# Side-chain replacements in a nanobody against a pectinesterase inhibitor domain

The surface covered by this nanobody is a largely helical face of a plant pectinesterase inhibitor domain-containing protein, where acidic side chains lie beside small hydrophobic residues and a tryptophan. All structures and effects on binding described here are computed, and none has been tested experimentally.

Target sequence: MEHSTKLFWALVLCVAVMAHQTTALEILKGTNPLIGEVTLRGKSLIDKVCTLSPSRDICVQVLSSDPVKSPNANLKDLAIISLRFAATNASDILTDAKILIDDDNLDPDVQQGLADCKENILDAESQLEDTIAALMVDSEVDAQLWLKAALAAIDTCDASIPGDDDVLSVKSAIFRKLCNIATAVNKLLVNPTKL

Starting nanobody: EVQLVESGGGLVQAGGSLRLFCAASGFTGHAGDMAWLRQAPGKRREWVAYISSGFNALYADSVRDRFTISRDNAKNTVSLQMNSLKPEDTAIYFCAADPRFFFGDTRSAQEPTHWGQGTQVTVSS

Predicted complex (target, then binder):
């Protein structure tokens, strides 16, 4: 097992232990349960949302990633945090695709596949930005629709590249996990009773 | 340079309709995300409708179901069909490029929104 994998899981364990102890202290201090439920935010909300996510191993990292907003985030804040994280990931994939296309030694069939994929990454990034705009004006149903469109665009990108491209394949798999986290949070916005 | 020219404003009776047009020029390639904004006398400029380069649209609650934004990328134009007009729709209407600042999107903190001179819409009772 590689050292970086062990360090990653050690960090995940550290965050989980610290969250547990914080919750225990709140209970020991006699926190009003009604006030706590009305103000479920930040760490406690992130932990609860991530139990509903299929990718719990990265969900807590993503939703905790905004040092300004994550500590007191409500559900809408978490949705926007997850979408911005995914949009940055799409932008990184786009940058990699642009670099690969400029390789003069590139197989023409691979170059055409990368050009088609680049167009789809641009579409995915645009759909995520529209998703964020929809949430900022409280249109959660449009947000769900356009987040699905971003996923479809990345699937099309993957289908357009012949052979193996380990760098893009790994990054697109991570992108899907990020979008699935955002999708789970968006579904809770539409129907918060499931939280 | 990016230029946006609005047209189609005028005086209309309450319950009537107008169609605004925005001609965009100076873009390299595709025009980006576009919006209509409005400013009534004594009030802040507010967004009215948004359309992305991919044809996704959003509307302010006050105009939902009455206004329709559309775009023609080949002509580089954006239009706003305004139906069932009310006196409170009276304002100068601006076409805007790159409007995400009005949504509170902080990723473009220095990003300038481009908008035109505006076109007056007056709805009489």
């Amino acid at each position: 097992m590689e050292h970086s994998t062990k360090l990653f899981w050690a960090l995940v364990l550290c965050v989980a232990v610290m969250a547990h102890q914080t919750t225990a202290l709140e209970i020991l201090k006699g926190t009003n349960p009604l006030i706590g439920e009305v103000t479920l935010r930040g760490k406690s909300l992130i932990d609860k949302v991530c139990t509903l996510s299929p990718s719990r191993d990265i969900c807590v990292q993503v939703l905790s990633s905004d040092p300004v907003k994550s500590p007191n985030a409500n559900l809408k804040d978490l949705a926007i945090i997850s979408l911005r994280f995914a949009a940055t990931n799409a932008s990184d994939i786009l940058t990699d695709a642009k670099i690969l296309i400029d390789d003069d030694n590139l197989d023409p069939d691979v170059q055409q596949g990368l050009a088609d994929c680049k167009e789809n990454i641009l579409d995915a990034e645009s759909q995520l930005e529209d998703t964020i705009a929809a949430l900022m004006v409280d249109s959660e149903v449009d947000a769900q629709l356009w987040l699905k469109a971003a996923l479809a665009a990345i699937d099309t990108c993957d289908a357009s590249i012949p052979g193996d491209d380990d760098v893009l394949s790994v990054k697109s798999a991570i992108f899907r996990k990020l979008c699935n986290i955002a999708t789970a949070v968006n579904k809770l916005l539409v129907n918060p009773t499931k939280l | 340079e990016v230029q946006l020219v609005e047209s189609g404003g005028g005086l209309v009776q309450a319950g009537g309709s107008l169609r605004l047009f925005c001609a965009a020029s100076g873009f390299t390639g595709h025009a980006g995300d576009m919006a209509w904004l409005r400013q009534a006398p004594g009030k802040r400029r507010e967004w009215v409708a948004y359309i992305s380069s991919g044809f996704n649209a959003l509307y302010a609650d006050s105009v939902r179901d009455r206004f329709t934004i559309s775009r023609d990328n080949a002509k580089n134009t954006v239009s706003l069909q305004m139906n069932s007009l009310k006196p409170e729709d009276t304002a100068i209407y601006f076409c805007a490029a790159d409007p995400r600042f009005f949504f509170g999107d902080t990723r473009s903190a220095q990003e300038p929104t481009h908008w035109g001179q505006g076109t007056q819409v007056t709805v009489s009772s």

Residues are numbered sequentially along each chain, without an antibody numbering scheme. Each step makes one replacement in the reference, the best design up to that point.

## Step 1: R100H

Arg100, in the binder's CDR3, lies against target Glu129 and forms salt bridges with it and Asp130. Predicted engagement of the target by the R100H variant is essentially unchanged, and the reference stays. His100 makes no lasting contact, while binder Tyr50 and Asn56 gain packing on target Ala133 and Asp130, respectively. The salt bridges may be worth little, or the new packing may offset their loss.

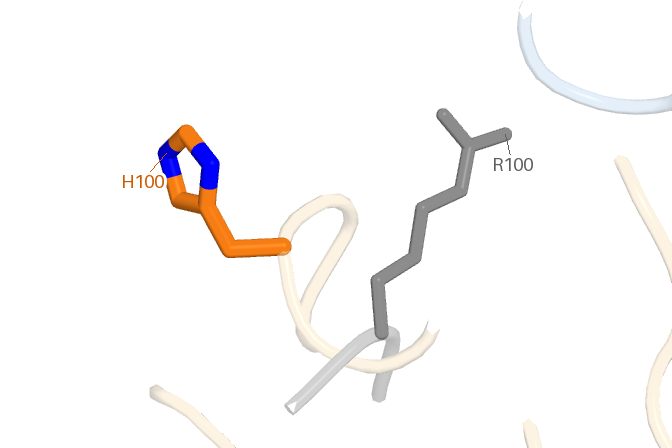
R100H, with the old binder laid onto the new pose, the old side chain gray and the new one orange; target residues, blue in close-ups, are too distant to appear here. Here and below, any dashes link polar atoms that lie close in one sampled model; a bond that most other predictions lack is treated as absent in the text.

## Step 2: N56D

Asn56, in the binder's CDR2, hydrogen-bonds to target Gln127, Asp130 and Trp146 and rests against the tryptophan ring. The modelled affinity of the N56D variant comes out far behind that of the reference. No reliable binding pose emerges. Aspartate keeps the shape of asparagine but loses its hydrogen-bond donor, and its charge probably repels Asp130.

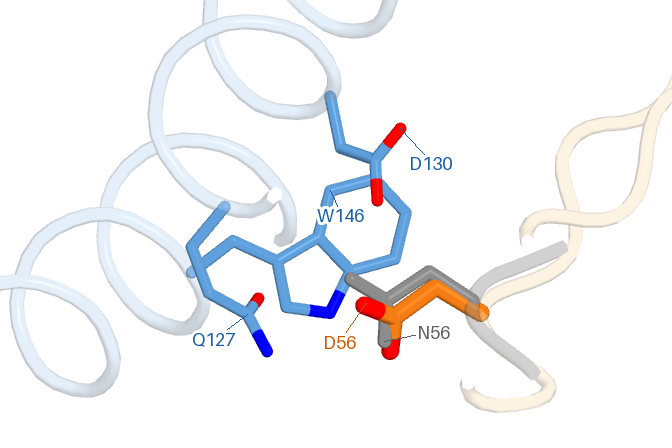
N56D laid onto the earlier pose, beside target Gln127, Asp130 and Trp146.

## Step 3: L58I

Leu58, also in CDR2, sits on a hydrophobic patch formed by target Ala133, Ala134, Val137 and Trp146. In the L58I variant, the computed bond with the target is much weaker than in the reference. The binder cannot be placed with confidence. Since isoleucine matches leucine in size, branching closer to the backbone is the likely difficulty.

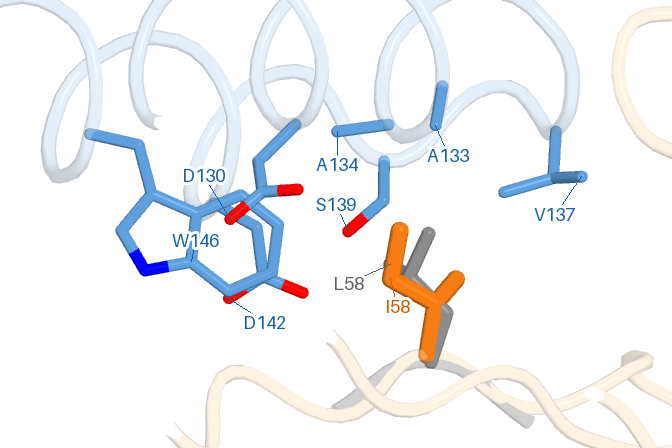
L58I with nearby target residues, including Ala133, Ala134, Val137 and Trp146.

## Step 4: F103V

Phe103, in the binder's CDR3, contacts target Ala133 and Val137. When F103V is made, predicted binding stays about level, and the replacement is not carried forward. Val103 reaches only Ala133, and binder Arg100 loses its contacts with target Glu129 and Asp130. Neither the phenyl ring nor those salt bridges seem to contribute much in this design.

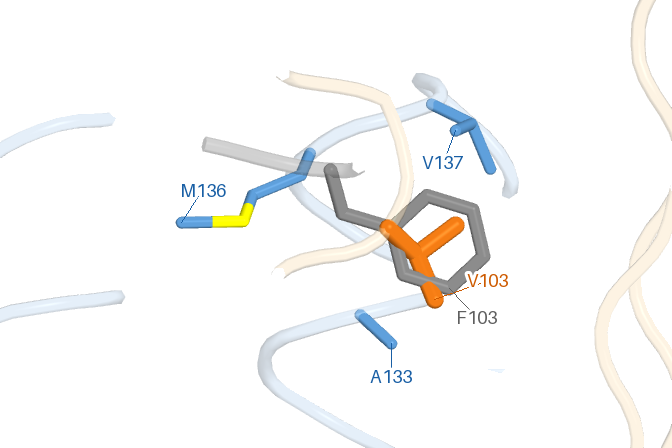
F103V beside target Ala133, Met136 and Val137.

## Step 5: L58V

L58V shortens the binder leucine that covers target Ala133, Ala134, Val137 and Trp146, and the expected affinity falls sharply below that of the reference. The variant has no dependable pose. Valine shares isoleucine's branch at the β-carbon and has less reach, so it probably cannot fill the patch as leucine does.

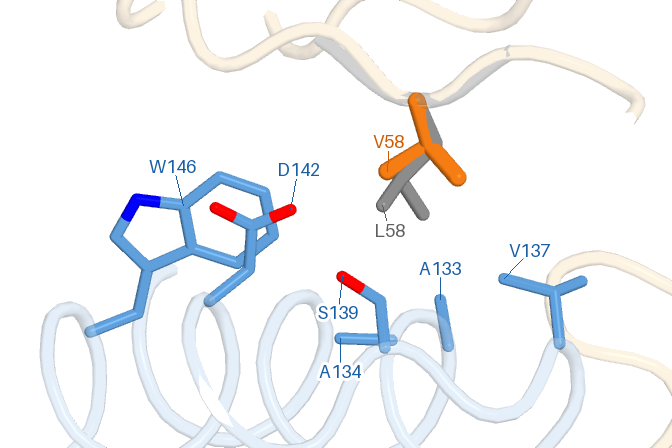
L58V laid onto the earlier pose, with target residues including Ala133, Val137 and Trp146.

## Step 6: N56I

N56I puts a branched hydrocarbon in place of the binder amide that bonds to target Gln127, Asp130 and Trp146. The predicted hold on the target is far looser than the reference's. The modelled arrangement is uncertain, but an isoleucine side chain cannot form hydrogen bonds and would presumably leave these polar partners unsatisfied.

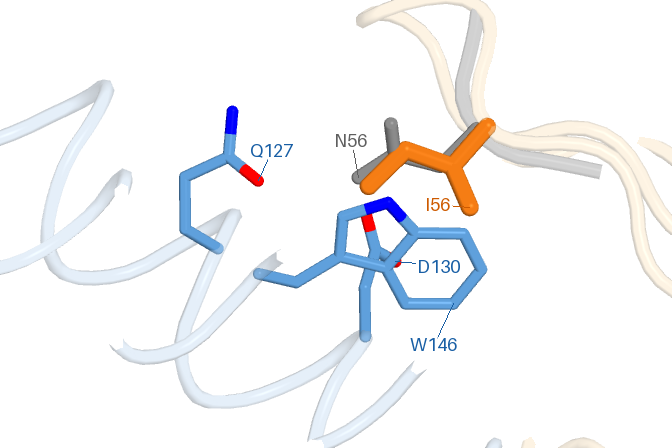
N56I laid onto the earlier pose, near target Gln127, Asp130 and Trp146.

## Step 7: S52H

Ser52, in the binder's CDR2, forms a hydrogen bond with target Asp130. Modelled engagement by the S52H variant wanes greatly relative to the reference. No well-defined complex results. Histidine can donate a hydrogen bond, but its ring may be too bulky for a spot where binder Tyr50 and Asn56 converge on the same aspartate.

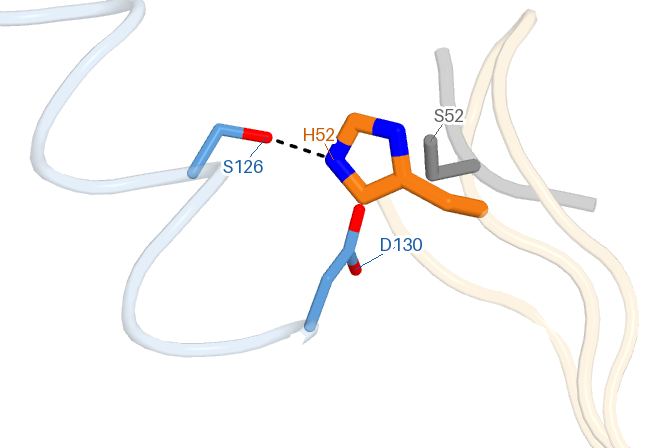
S52H with target Ser126 and Asp130.

## Step 8: S52T

S52T keeps the hydroxyl that binder Ser52 offers to target Asp130 and adds a methyl group. Set against the reference, the variant's computed affinity comes out far behind. Its placement on the target is unreliable. Together with the histidine result, this suggests that the position has little room for anything larger than serine.

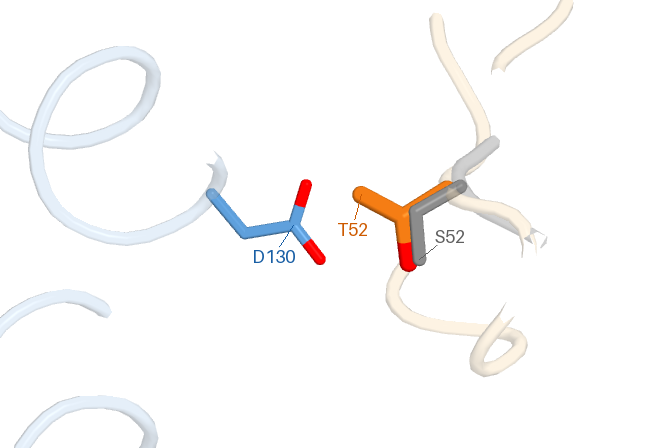
S52T laid onto the earlier pose, next to target Asp130.

## Step 9: N56M

N56M places a flexible, unbranched side chain where binder Asn56 meets target Gln127, Asp130 and Trp146. The bond with the target is predicted to be much weaker than in the reference, and no trustworthy pose is found. Aspartate, isoleucine and methionine differ in shape but all lack a side-chain donor, which points to the amide's hydrogen bonding as the requirement.

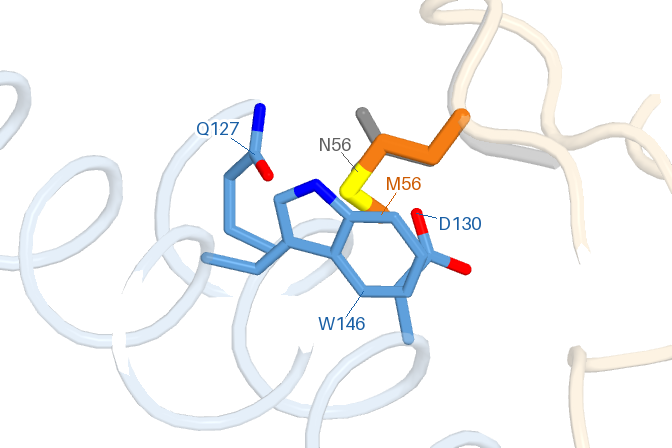
N56M laid onto the earlier pose, with target Gln127, Asp130 and Trp146.

## Step 10: P99F

Pro99, in the binder's CDR3, has no persistent contact with the target. With P99F, predicted binding goes up, and the variant becomes the reference.

Phe99 makes no persistent contact either, but the interface shifts elsewhere. Binder Tyr50 and Phe101 now rest on target Ala133, and binder Asn56 on target Asp130. Binder Arg100 loses its packing on target Glu129 and its salt bridge to Asp130, while binder Phe103 leaves target Ala133. Removing proline's backbone constraint may let the loop settle more favorably.

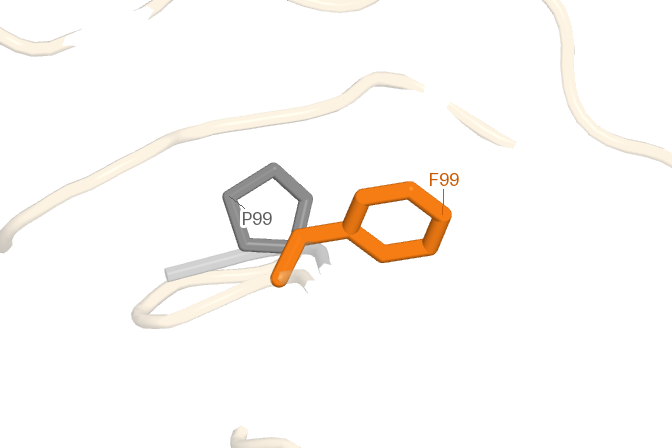
P99F, with no target residue close enough to be drawn.

## Step 11: Y50H

In the new reference, CDR2 residue Tyr50 hydrogen-bonds to target Asp130 and leans on Ala133. The binder is modified by Y50H, and its modelled affinity falls. His50 maintains neither contact, probably because the shorter side chain cannot span the distance that tyrosine does.

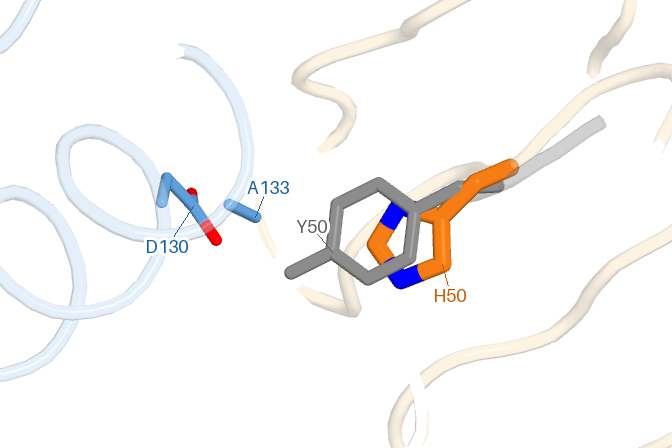
Y50H beside target Asp130 and Ala133.

## Step 12: L58V in the P99F background

Binder Leu58 now touches target Asp142 as well as Ala133, Ala134, Val137 and Trp146. The computed effect of L58V is a far looser hold than the reference's. As before, no convincing pose forms, so the preference for leucine appears to survive the change in CDR3.

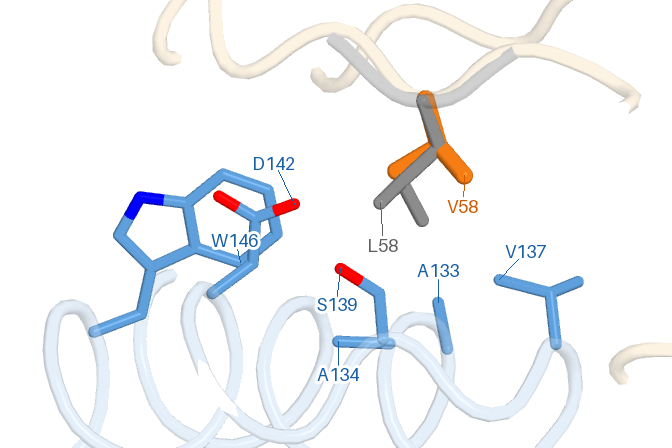
L58V laid onto the earlier pose, with target residues including Val137, Asp142 and Trp146.

## Step 13: R100P

Binder Arg100 only grazes target Glu129 in the current reference. Predicted engagement by the R100P variant drops steeply, and the binder's position becomes uncertain. With so little direct contact to lose, the likelier cause is that proline restricts the backbone and distorts CDR3.

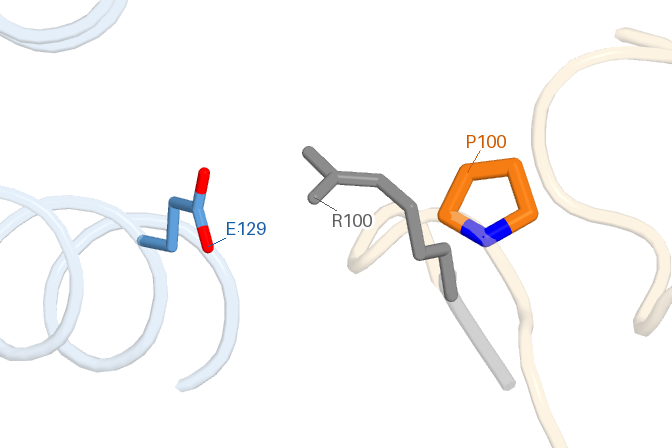
R100P near target Glu129.

## Step 14: R100I

R100I exchanges the same binder arginine, with its marginal contact to target Glu129, for a hydrophobic residue. The expected affinity comes out behind that of the reference. Ile100 has no stable target contact, and the contacts alone do not explain the decline. Histidine is tolerated here, albeit before P99F, so the loop may disfavor residues that constrain its backbone, such as β-branched isoleucine and proline.

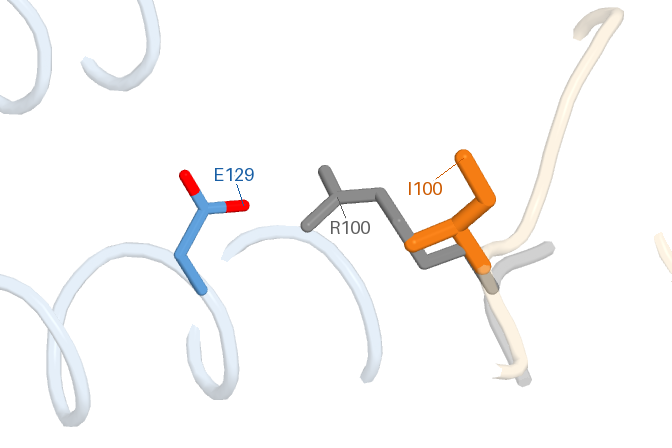
R100I near target Glu129.

## Step 15: A57L

Ala57, in the binder's CDR2, brushes target Trp146. In the A57L variant, the modelled bond with the target is much weaker than in the reference. There is no reliable pose to show why. A larger side chain could disturb the loop that positions the flanking Asn56 and Leu58.

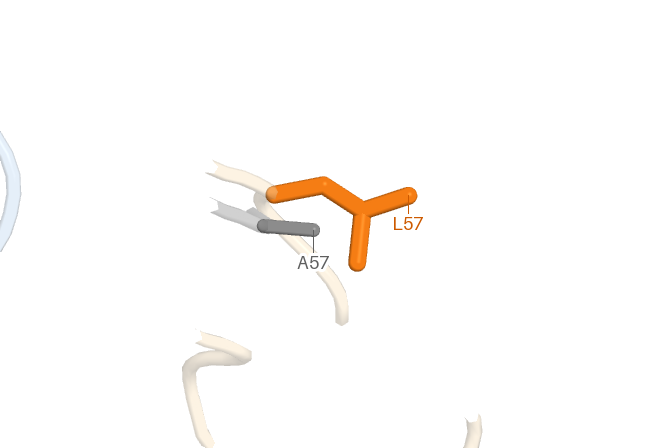
A57L, with no target residue near enough to appear.

## Step 16: D33S

Asp33, in the binder's CDR1, holds a negative charge close to that of target Asp130. When D33S is made, computed binding goes up, and D33S/P99F becomes the reference. Ser33 makes only slight contact with Asp130, so the gain most likely comes from relieving repulsion between the carboxylates.

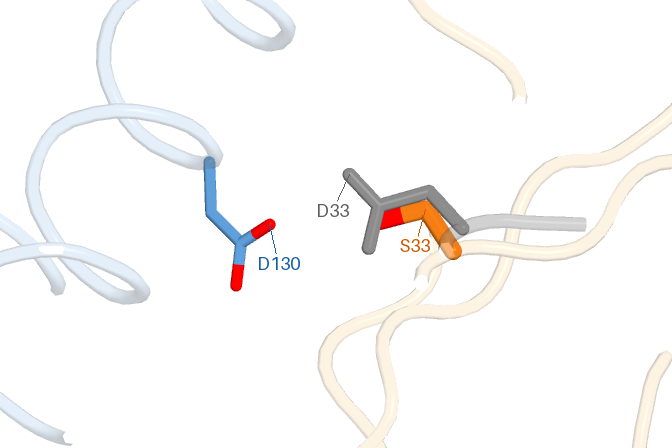
D33S beside target Asp130.

## Step 17: F103W

Binder Phe103 now makes only glancing contact with target Met136. F103W enlarges its ring system, and the predicted affinity rises, making this variant the reference.

Trp103 packs against target Lys69, Asp77, Ile80, Ile81, Arg84 and Met136 and hydrogen-bonds to Asp77. The indole appears to suit this mixed patch because it offers a broad face to the hydrophobic side chains and an NH donor, which phenylalanine and valine lack.

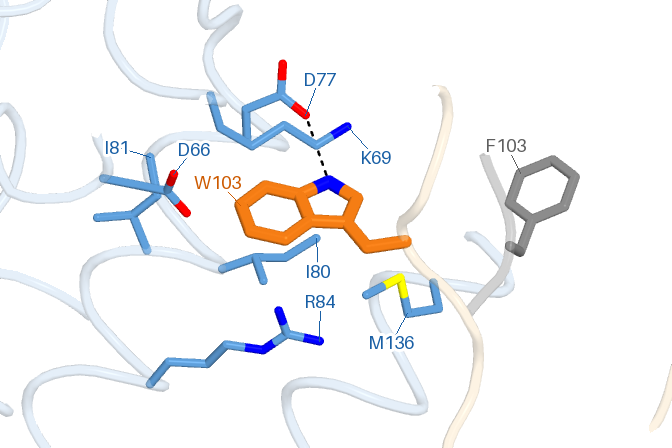
F103W, with the old binder laid onto the new pose, among target residues including Lys69, Asp77, Ile80, Ile81, Arg84 and Met136.

## The D33S/P99F/F103W design

The best design of the series carries D33S/P99F/F103W. It is predicted to bind far better than the starting nanobody, and its interface is modelled with confidence.

Final sequence: EVQLVESGGGLVQAGGSLRLFCAASGFTGHAGSMAWLRQAPGKRREWVAYISSGFNALYADSVRDRFTISRDNAKNTVSLQMNSLKPEDTAIYFCAADFRFFWGDTRSAQEPTHWGQGTQVTVSS

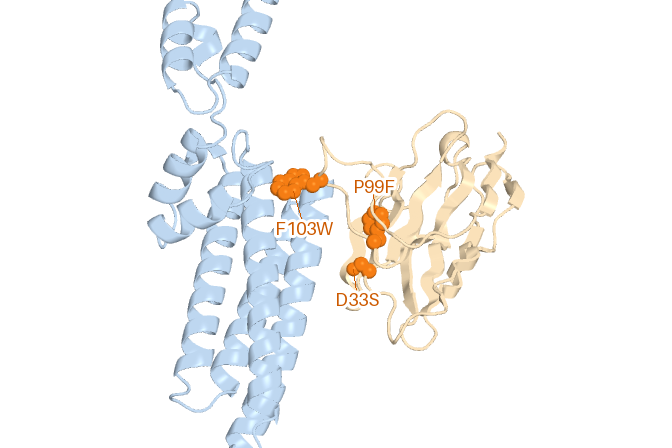
The whole final complex, with the target pale blue, the binder pale orange and the side chains changed by D33S/P99F/F103W as orange spheres.

## What the target wants from a binder

The predictions favor hydrogen-bond donors of the right size around target Asp130: on the binder, a long-reaching tyrosine at position 50, a small serine at 52 and an asparagine at 56, which also bonds to target Gln127 and Trp146. Nearby, at binder position 33, neutral serine is preferred to aspartate.

On the hydrophobic surface around target Ala133, Val137 and Trp146, they favor leucine at binder position 58, accompanied by Trp47 and Phe101, neither of which is varied here. Tryptophan at binder position 103 extends the interface to the target helix bearing Asp77, Ile80 and Ile81, and phenylalanine at 99 seems to help indirectly.

The features to avoid in the binder, according to the models, are negative charge near target Asp130, histidine at position 50, loss of the amide at 56, added bulk at 52 or 57, β-branching at 58, and proline or isoleucine at 100.